User: A lone cysteine sits on a helical face of my target, a TetR family transcriptional regulator from Pseudomonas. How might an antibody Fv engage that face?

Target: MAFDRTQQLEQALLAVIAAATKMGVSSDALCAEAVGGLMADRNWQWSLSEHKHGAADEIEEALTKYLLAGVAKSPPTYRESPLL

Starting Fv: VH: QVQLQESGAEVMKPGASVKISCKATGYIFRLHPIEWVKQRPGHGLEWIGEISLLTDYRYYNEKFKGKATFTADTSSNTAYMQLSSLTSEDSAVYYCARRDKVIDYWGQGTTLTVSS VL: DIELTQSPATLSVTPGDSVSLSCRASQSISDKLHWYQQKSHESPRLLIKYASTLESGIPSRFSGSGSGTDFTLSINSVETEDFGMYFCQQSSGRPFTFGGGTKLEIK

The two are predicted to dock like this:
């Protein structure tokens, strides 16, 4: 069950990224703002300084997974031209 | 097929600055952080820091704050590290490396010699 | 900073011997310990990730074990191409840190 919790949290994060993109917010901008907030210790009452690097890593890993899923649905040009 | 090609060896005088380049090929550059590592004889490997291209965040080892500055040019798939106010302690081999959760591919290394 | 202590500093062996290299962390790092090989005049090469997962393309004579603070890299039947430096690296916290290395050399 702890393993299920981790997978549920990852899927929840991916769903929030996807929903923000559907609402017109760039996934890059969303995640950069979130990581910046974690590192700058913004006034988020739930944010804990000892977890900021781990949380930032989770955001970056989710964003990578989200973008790679989008690449997999695109024409194969991504695989031939990684500069996109 | 992932490759990281670093710029050539440098010989510099104390007080100067140097900029080392790291050109990435064979993968989607912006999806993976670039790590920078220093290696000196007798001091092993030291992590300098990383630049996240997705979130534009730069993590510096406190030991290298003020010494190293990371930049990148996504149009040329190239990361840069500038070292300022060079001293003999900066003489080392400098690696760039890719992190895909784990540091998995390394550049060939750039040898920097700082001598008077 | 999380310190990684590797031992021994040097291992002198004959090809065909089996060896174990130790890496000890100053605090628990779970399984976030990775092993690299560096031969003379080369850049490091990833061998083992997350304590025990063999990287693709690495010979099966290499294996890793451990979690928490005590980690071991094992080489079953050392080959001549295996001589060189071995480093552990932790990714549990920043700054990332490396062990001081173990030199595997021919006896």
């Amino acid at each position: 069950m702890a393993f299920d919790r981790t997978q549920q949290l990852e899927q929840a994060l991916l769903a929030v990224i996807a929903a923000a993109t559907k609402m017109g917010v760039s996934s890059d901008a969303l995640c950069a703002e979130a990581v910046g907030g974690l590192m700058a210790d913004r006034n988020w009452q739930w944010s804990l300084s000892e977890h900021k690097h781990g949380a930032a890593d989770e955001i970056e890993e989710a964003l990578t997974k989200y973008l790679l899923a989008g690449v997999a649905k695109s024409p194969p040009t991504y695989r031939e031209s990684p500069l996109l | 097929q992932v490759q990281l090609q670093e710029s050539g060896a440098e010989v510099m005088k104390p007080g100067a600055s140097v900029k080392i380049s790291c050109k990435a090929t064979g993968y989607i550059f912006r999806l993976h952080p670039i790590e920078w590592v220093k290696q000196r004889p007798g001091h092993g490997l030291e992590w300098i820091g990383e630049i996240s291209l997705l979130t534009d965040y730069r993590y510096y080892n406190e030991k290298f704050k003020g010494k190293a500055t990371f930049t990148a040019d996504t149009s040329s798939n190239t990361a840069y590290m500038q070292l300022s106010s060079l001293t003999s302690e900066d003489s080392a081999v400098y690696y760039c490396a890719r992190r895909d959760k784990v540091i998995d591919y390394w550049g060939q290394g750039t040898t920097l010699t700082v001598s008077s | 900073d999380i310190e990684l202590t590797q031992s021994p500093a040097t291992l002198s062996v004959t090809p065909g011997d089996s060896v174990s290299l130790s890496c000890r962390a100053s605090q628990s790092i779970s399984d976030k310990l990775h092993w690299y090989q560096q031969k003379s005049h080369e850049s490091p090469r990833l061998l083992i990730k997350y304590a025990s997962t063999l990287e693709s393309g690495i010979p099966s004579r290499f294996s890793g074990s451990g979690s928490g603070t005590d980690f071991t890299l094992s080489i079953n039947s050392v080959e001549t191409e295996d001589f060189g430096m071995y480093f552990c690296q932790q990714s549990s916290g920043r700054p990332f840190t490396f062990g001081g290395g173990t030199k595997l050399e021919i006896k």

Model: The structures are models, and every verdict on binding is a prediction drawn from them, not a measurement. H: and L: mark the antibody's heavy and light chains, each numbered sequentially, while target residues have no prefix. Each step is compared with the incumbent, the best design so far.

User: The start has no reliable pose to read contacts from. What does H:Arg99→Gly in CDR-H3 do?

Model: It is predicted to be deleterious, so the start remains the incumbent. The pose is still unresolved, leaving the cause unclear.

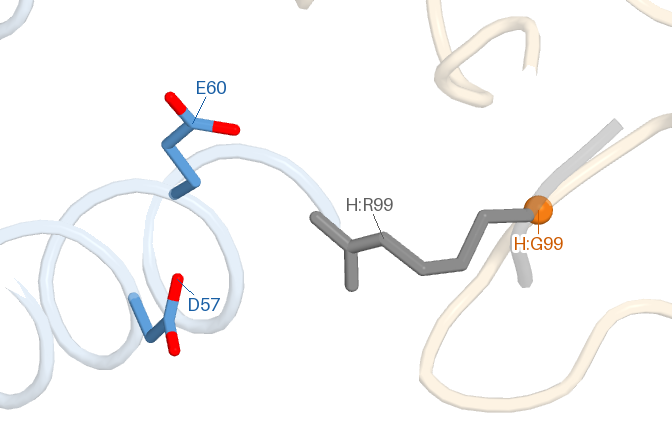
H:Arg99→Gly near Asp57 and Glu60, with the old side chain gray, the new one orange and target residues blue. Each close-up shows one of several predicted models, with close polar atoms joined by dashes; the text follows the consensus of the predictions, so the two can differ.

User: And H:Thr55→Leu in CDR-H2, again with no known contacts?

Model: This is predicted to stabilize the complex and becomes the incumbent. A credible pose emerges, with leucine against Cys31, Val35 and Glu60. Its larger, nonpolar side chain probably covers this mostly hydrophobic patch better than threonine can.

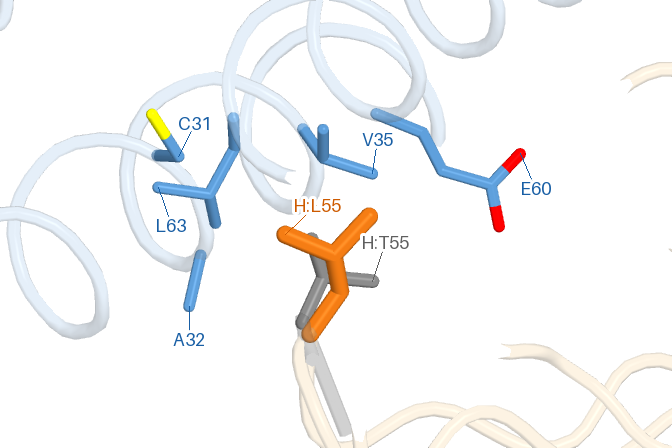
H:Thr55→Leu with Cys31, Ala32, Val35, Glu60 and Leu63.

User: Next is H:Pro33→Phe + H:Tyr59→Trp + L:Gly93→Leu. The proline rests on Glu60, the tyrosine on Met39 and His53, and the glycine grazes His53.

Model: The combination scores far below the incumbent and is dropped. No dependable pose remains. All three substitutions add bulk, so crowding is plausible, but none can be singled out.

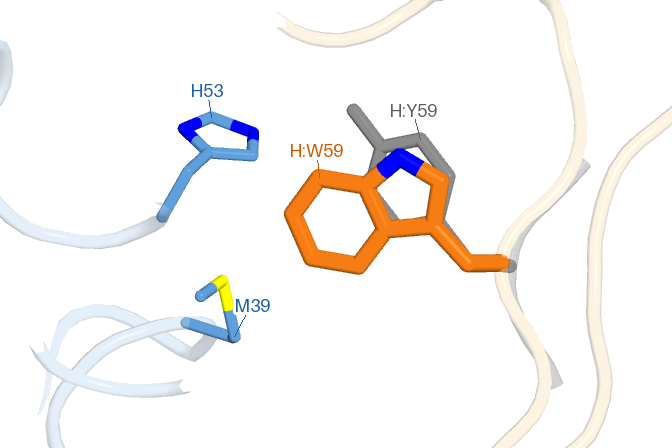
H:Tyr59→Trp with Met39 and His53.

User: What about L:Gly93→Asn alone, at that CDR-L3 position skimming His53?

Model: It is expected to enhance affinity and is kept. Asparagine packs against His53, and neighboring L:Arg94 gains a backbone hydrogen bond to it, though H:Tyr59 loses touch with it. A modest polar side chain may help seat the loop on the histidine.

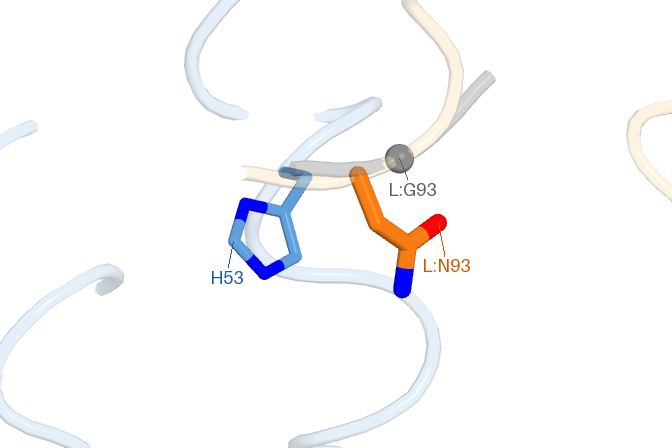
L:Gly93→Asn beside His53.

User: H:Leu55 now contacts Cys31 and Glu60. How does H:Leu55→Trp fare?

Model: It is predicted to destabilize the complex severely, so leucine stays. The model no longer settles on a pose, perhaps because the rigid indole is too large for the space between the helices.

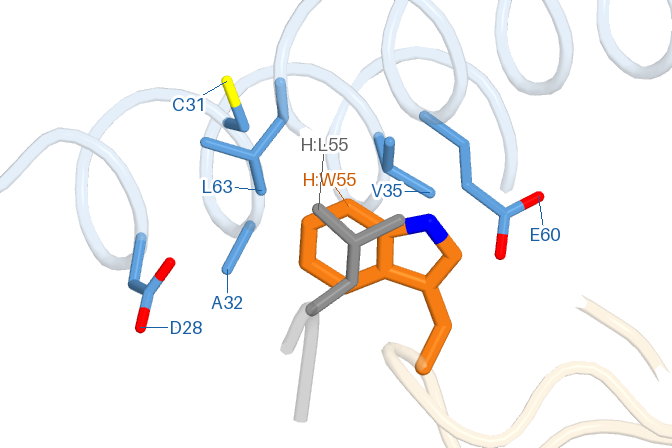
H:Leu55→Trp among Asp28, Cys31, Ala32, Val35, Glu60 and Leu63.

User: Consider H:Leu54→Val + L:Ser92→Arg. The leucine lies against Leu63 and Leu67, while the serine only brushes His53.

Model: The pair is predicted to be beneficial, and both carry forward. Valine keeps only Leu63, while arginine hydrogen-bonds to the backbone of Glu50. That extra reach could explain the gain, but the two effects are not separated.

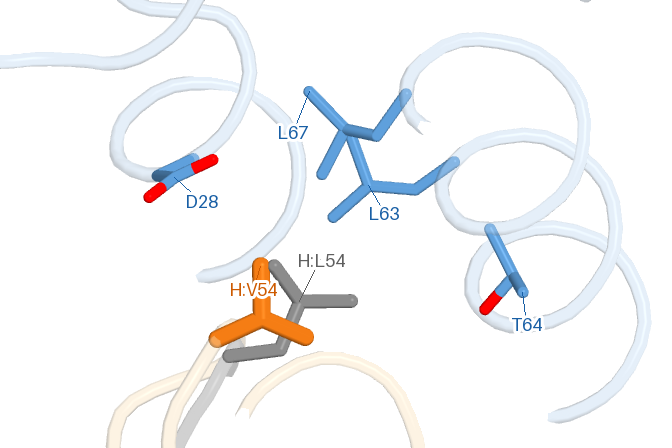
H:Leu54→Val with Asp28, Leu63, Thr64 and Leu67.

User: Does H:Val102→Pro matter? This CDR-H3 valine has no lasting target contact.

Model: The prediction is neutral, and the incumbent stands. Proline also stays clear of the target, and the loop appears to tolerate its restricted backbone.

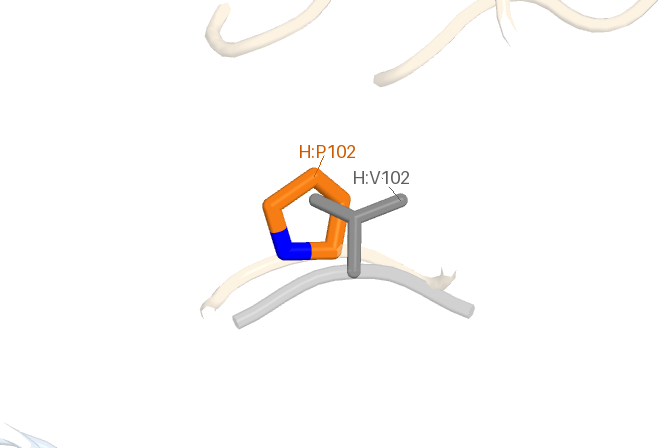
H:Val102→Pro, with no target residue close enough to draw.

User: And L:Asp31→Asn in CDR-L1, also off the target?

Model: It scores about level with the incumbent and is not adopted. Asparagine finds no partner either, so the charge here seems to matter little.

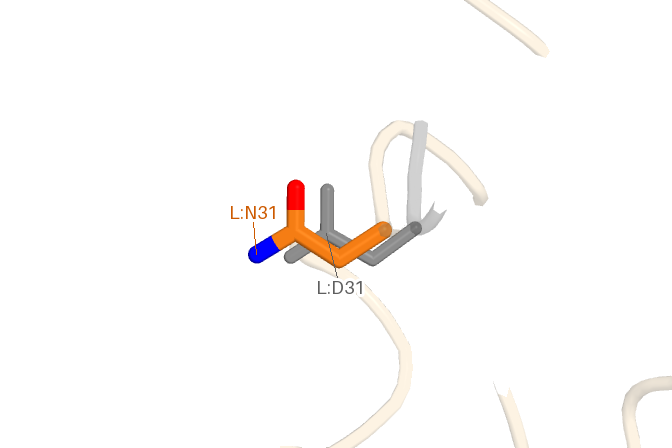
L:Asp31→Asn, with no target residue within drawing range.

User: What of H:Leu55→Tyr? Here the leucine nestles against Cys31, Val35, Glu60 and Leu63.

Model: Tyrosine is expected to reduce affinity sharply and is rejected. As with tryptophan, the pose becomes uncertain. The patch seems to suit a branched aliphatic group, with too little room for a large aromatic ring.

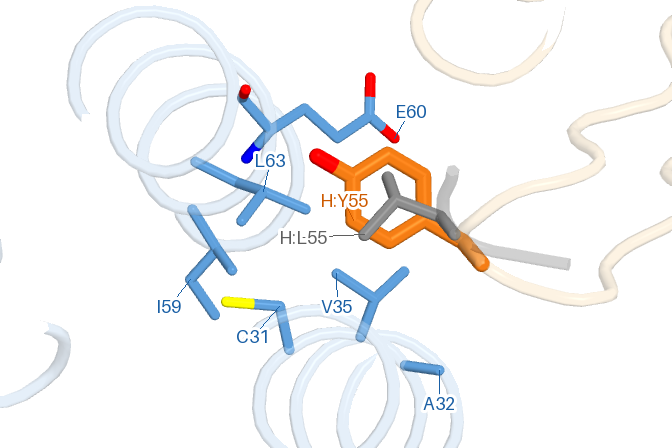
H:Leu55→Tyr among Cys31, Ala32, Val35, Ile59, Glu60 and Leu63.

User: Take H:Leu31→Val + L:Tyr50→Leu. The CDR-H1 leucine covers Leu67 and Leu68, and the CDR-L2 tyrosine just reaches Glu61.

Model: Together they are predicted to be neutral, leaving the incumbent in place. Valine retains both leucine contacts and makes a backbone hydrogen bond to Thr64, while H:Ile28 picks up Leu68. L:Leu50 makes no stable contact. Preserving the nonpolar packing while giving up only a marginal touch may explain the tie.

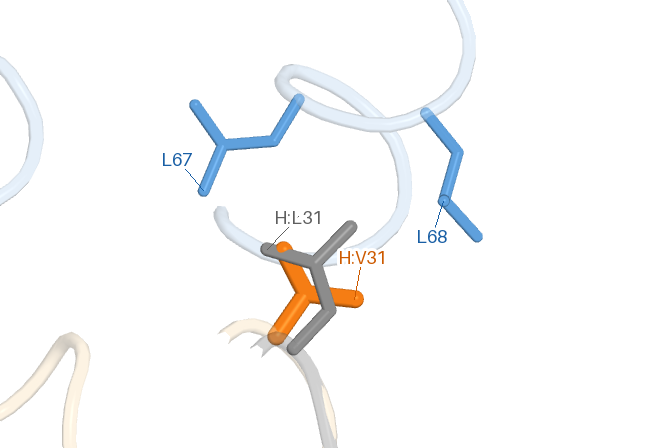
H:Leu31→Val beside Leu67 and Leu68.

User: Now H:Val54→Lys + H:Val102→Pro + L:Asp31→Asn. Only H:Val54 touches the target, at Leu63.

Model: This scores above the incumbent and replaces it, with all three substitutions. Lysine packs along Glu60, Leu63 and Thr64, forming a salt bridge with Glu60 and a hydrogen bond to Thr64. Elsewhere, H:Tyr57 gains Met39, H:Tyr59 regains His53 and H:Arg99 pairs with Asp57, while H:Ile28 leaves Val71.

The other two substitutions still make no contact and are each neutral alone, so lysine is the likely contributor. Its hydrocarbon stem can cover the leucine while its charged tip reaches polar partners.

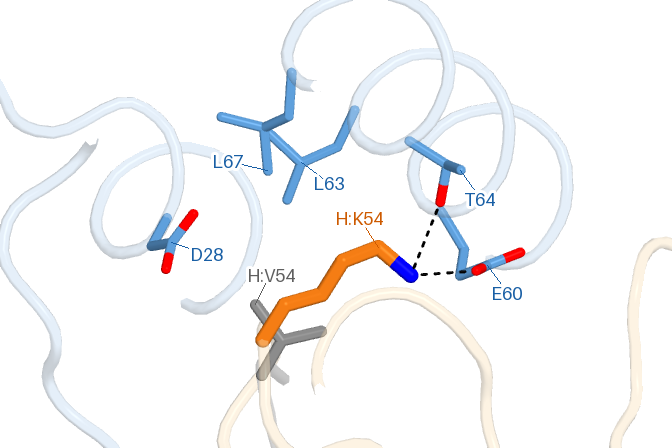
H:Val54→Lys with Asp28, Glu60, Leu63, Thr64 and Leu67.

User: How about H:Asp56→Ser + L:Phe96→Val? The aspartate has no regular partner, and the phenylalanine grazes Asp57.

Model: Predicted affinity is essentially unchanged, and neither is retained. The new residues do not engage the target. H:Ile28 recovers Val71 and H:Tyr59 slips off His53, which looks like a minor rearrangement.

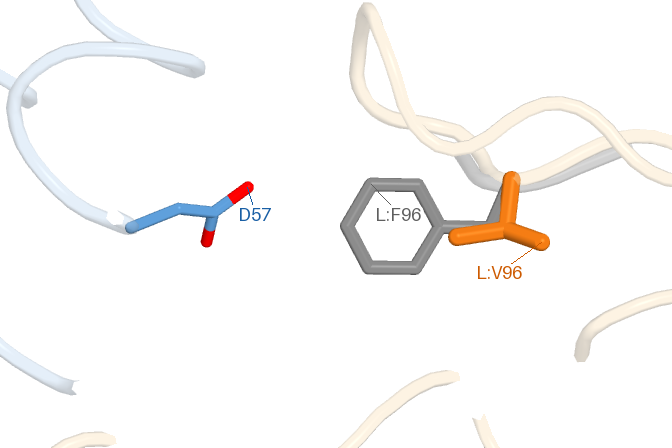
L:Phe96→Val near Asp57.

User: Next comes H:Leu31→Asn + H:Asp56→Val + L:Tyr50→Lys. The leucine packs against Leu67 and Leu68, and its backbone bonds to Thr64. The aspartate is free, and the tyrosine skims Glu61.

Model: The set is predicted to be strongly deleterious and is discarded. There is no trustworthy pose. Placing a polar amide against two leucines is a reasonable suspect, since valine preserves that packing, but either accompanying change could be responsible.

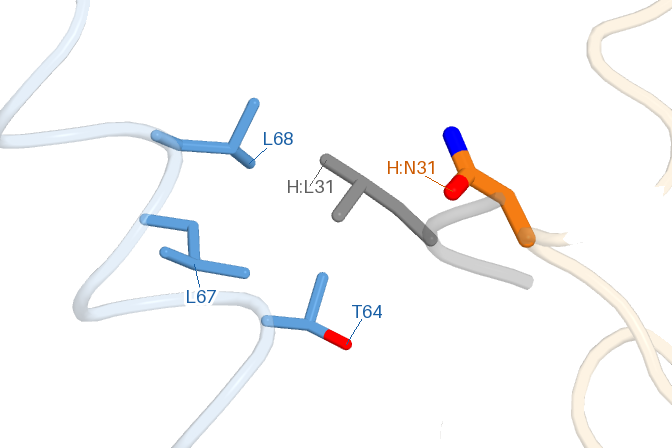
H:Leu31→Asn with Thr64, Leu67 and Leu68.

User: What happens with H:Lys54→Leu, replacing the residue that spans Glu60, Leu63 and Thr64?

Model: It is predicted to destabilize the complex, so lysine stays. Leucine touches only Leu63, without the salt bridge or hydrogen bond. H:Tyr57 also loses Val35 and Met39, and H:Arg99 parts from Asp57. This supports the idea that lysine's polar contacts help hold the wider interface together.

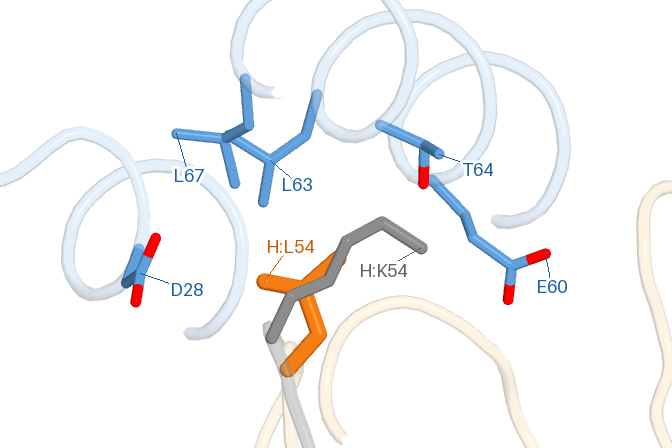
H:Lys54→Leu with Asp28, Glu60, Leu63, Thr64 and Leu67.

User: And L:Phe96→Asn, where the ring is in faint contact with Asp57?

Model: It is predicted to be neutral, and the incumbent holds. Asparagine makes no persistent contact, and H:Ile28 again reaches Val71. The ring apparently contributes little to this interface.

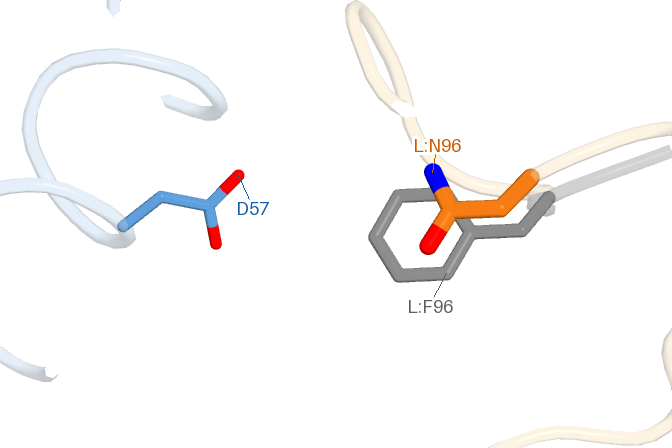
L:Phe96→Asn near Asp57.

User: What about H:Lys54→Arg + H:Tyr57→Lys? The lysine engages Glu60, Leu63 and Thr64, and the tyrosine lies over Val35 and Met39.

Model: The pair scores far below the incumbent and is set aside. Arginine forms a salt bridge with Asp28 instead of Glu60 and packs against Leu63 and Leu67, while H:Lys57 touches only Ala32. H:Ser52 gains a hydrogen bond to Glu60 and H:Leu55 meets Ala32, but H:Pro33 loses Glu60 and H:Tyr59 loses His53.

The binder seems to shift, bringing H:Glu50 unfavorably close to the like-charged Asp57. Either the redirected salt bridge or the lost aromatic cover could drive this.

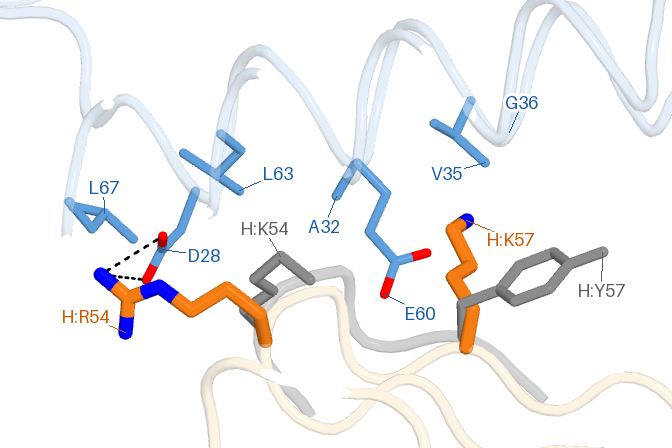
H:Lys54→Arg + H:Tyr57→Lys with Asp28, Ala32, Val35, Gly36, Glu60, Leu63 and Leu67.

User: L:Arg94 packs against His53, bonds to it through the backbone, and forms a salt bridge with Asp57. What does L:Arg94→Thr do?

Model: A large drop in affinity is expected, and arginine is retained. No convincing pose survives. Short, uncharged threonine cannot replace the salt bridge and probably covers less of His53.

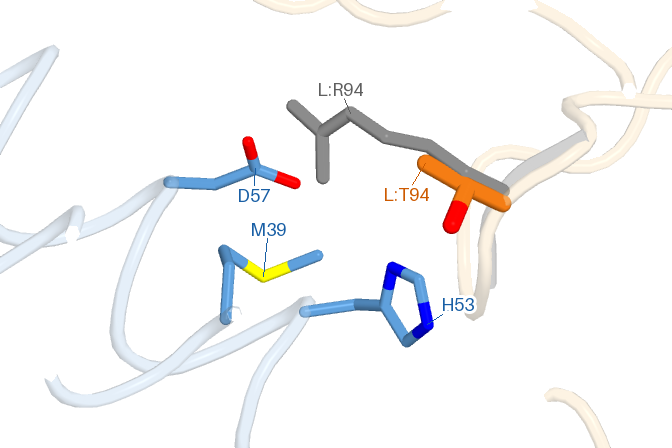
L:Arg94→Thr laid onto the incumbent's pose, with Met39, His53 and Asp57.

User: And L:Arg94→His, at the same His53 and Asp57 contacts?

Model: This too is predicted to be strongly deleterious and is not kept. Histidine still packs against His53, but the hydrogen bond and salt bridge disappear. H:Lys54 gains Leu67, while H:Leu55 loses Val35 and H:Tyr57 loses Val35 and Met39. Packing alone seems insufficient, and both replacements point to a need for arginine's length and charge.

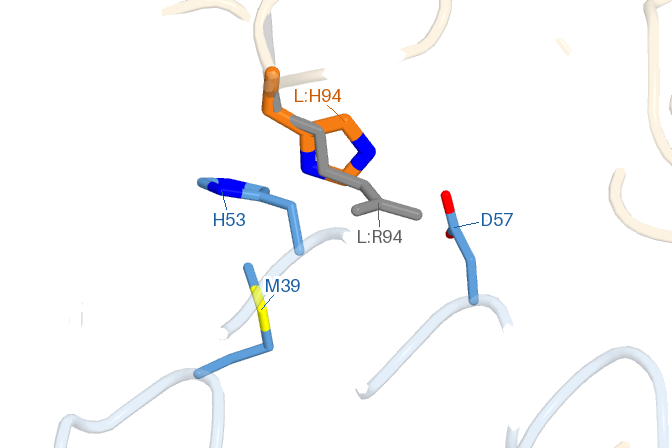
L:Arg94→His with Met39, His53 and Asp57.

User: Which design is best overall?

Model: The incumbent from the eleventh step, which scores far above the start and has a confidently modeled interface. It carries H:Leu54→Lys + H:Thr55→Leu + H:Val102→Pro + L:Asp31→Asn + L:Ser92→Arg + L:Gly93→Asn.

Final Fv: VH: QVQLQESGAEVMKPGASVKISCKATGYIFRLHPIEWVKQRPGHGLEWIGEISLKLDYRYYNEKFKGKATFTADTSSNTAYMQLSSLTSEDSAVYYCARRDKPIDYWGQGTTLTVSS VL: DIELTQSPATLSVTPGDSVSLSCRASQSISNKLHWYQQKSHESPRLLIKYASTLESGIPSRFSGSGSGTDFTLSINSVETEDFGMYFCQQSRNRPFTFGGGTKLEIK

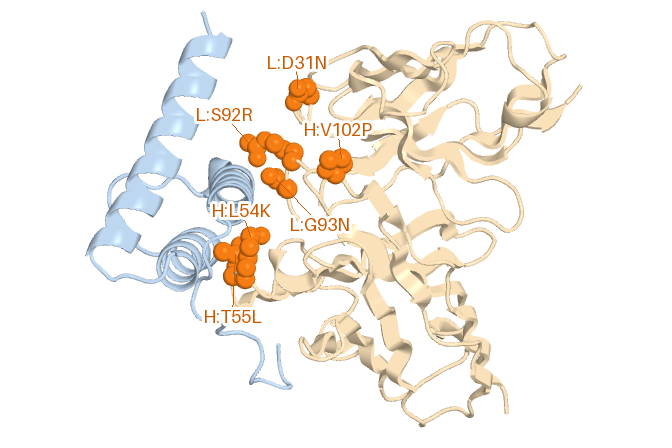
The final complex, with the target pale blue, the binder pale orange and side chains that differ from the start as orange spheres.

User: So what does this target want from a binder?

Model: The predictions favor nonpolar packing flanked by well-placed positive charges. The clearest preferences are leucine at H:55 against Cys31 and Val35, lysine at H:54 reaching Glu60 and Thr64, and arginine at L:94 spanning His53 and Asp57, with asparagine beside it at L:93.

Other contacts are less directly tested. H:Leu31 covers Leu67 and Leu68, H:Tyr57 and H:Tyr59 flank Met39, H:Pro33 rests on Glu60, and H:Lys101 on Glu61. H:Arg30 and H:Arg99 pair with Asp28 and Asp57, and L:Arg92 reaches the Glu50 backbone. H:102, L:31 and L:96 appear tolerant of the changes tried.

The models argue against large aromatics at H:55 and against shorter, uncharged replacements at H:54, H:99 or L:94. More tentatively, since the evidence comes from combined substitutions, they disfavor polar residues at H:31 or H:57, arginine at H:54, and added bulk at H:33 and H:59.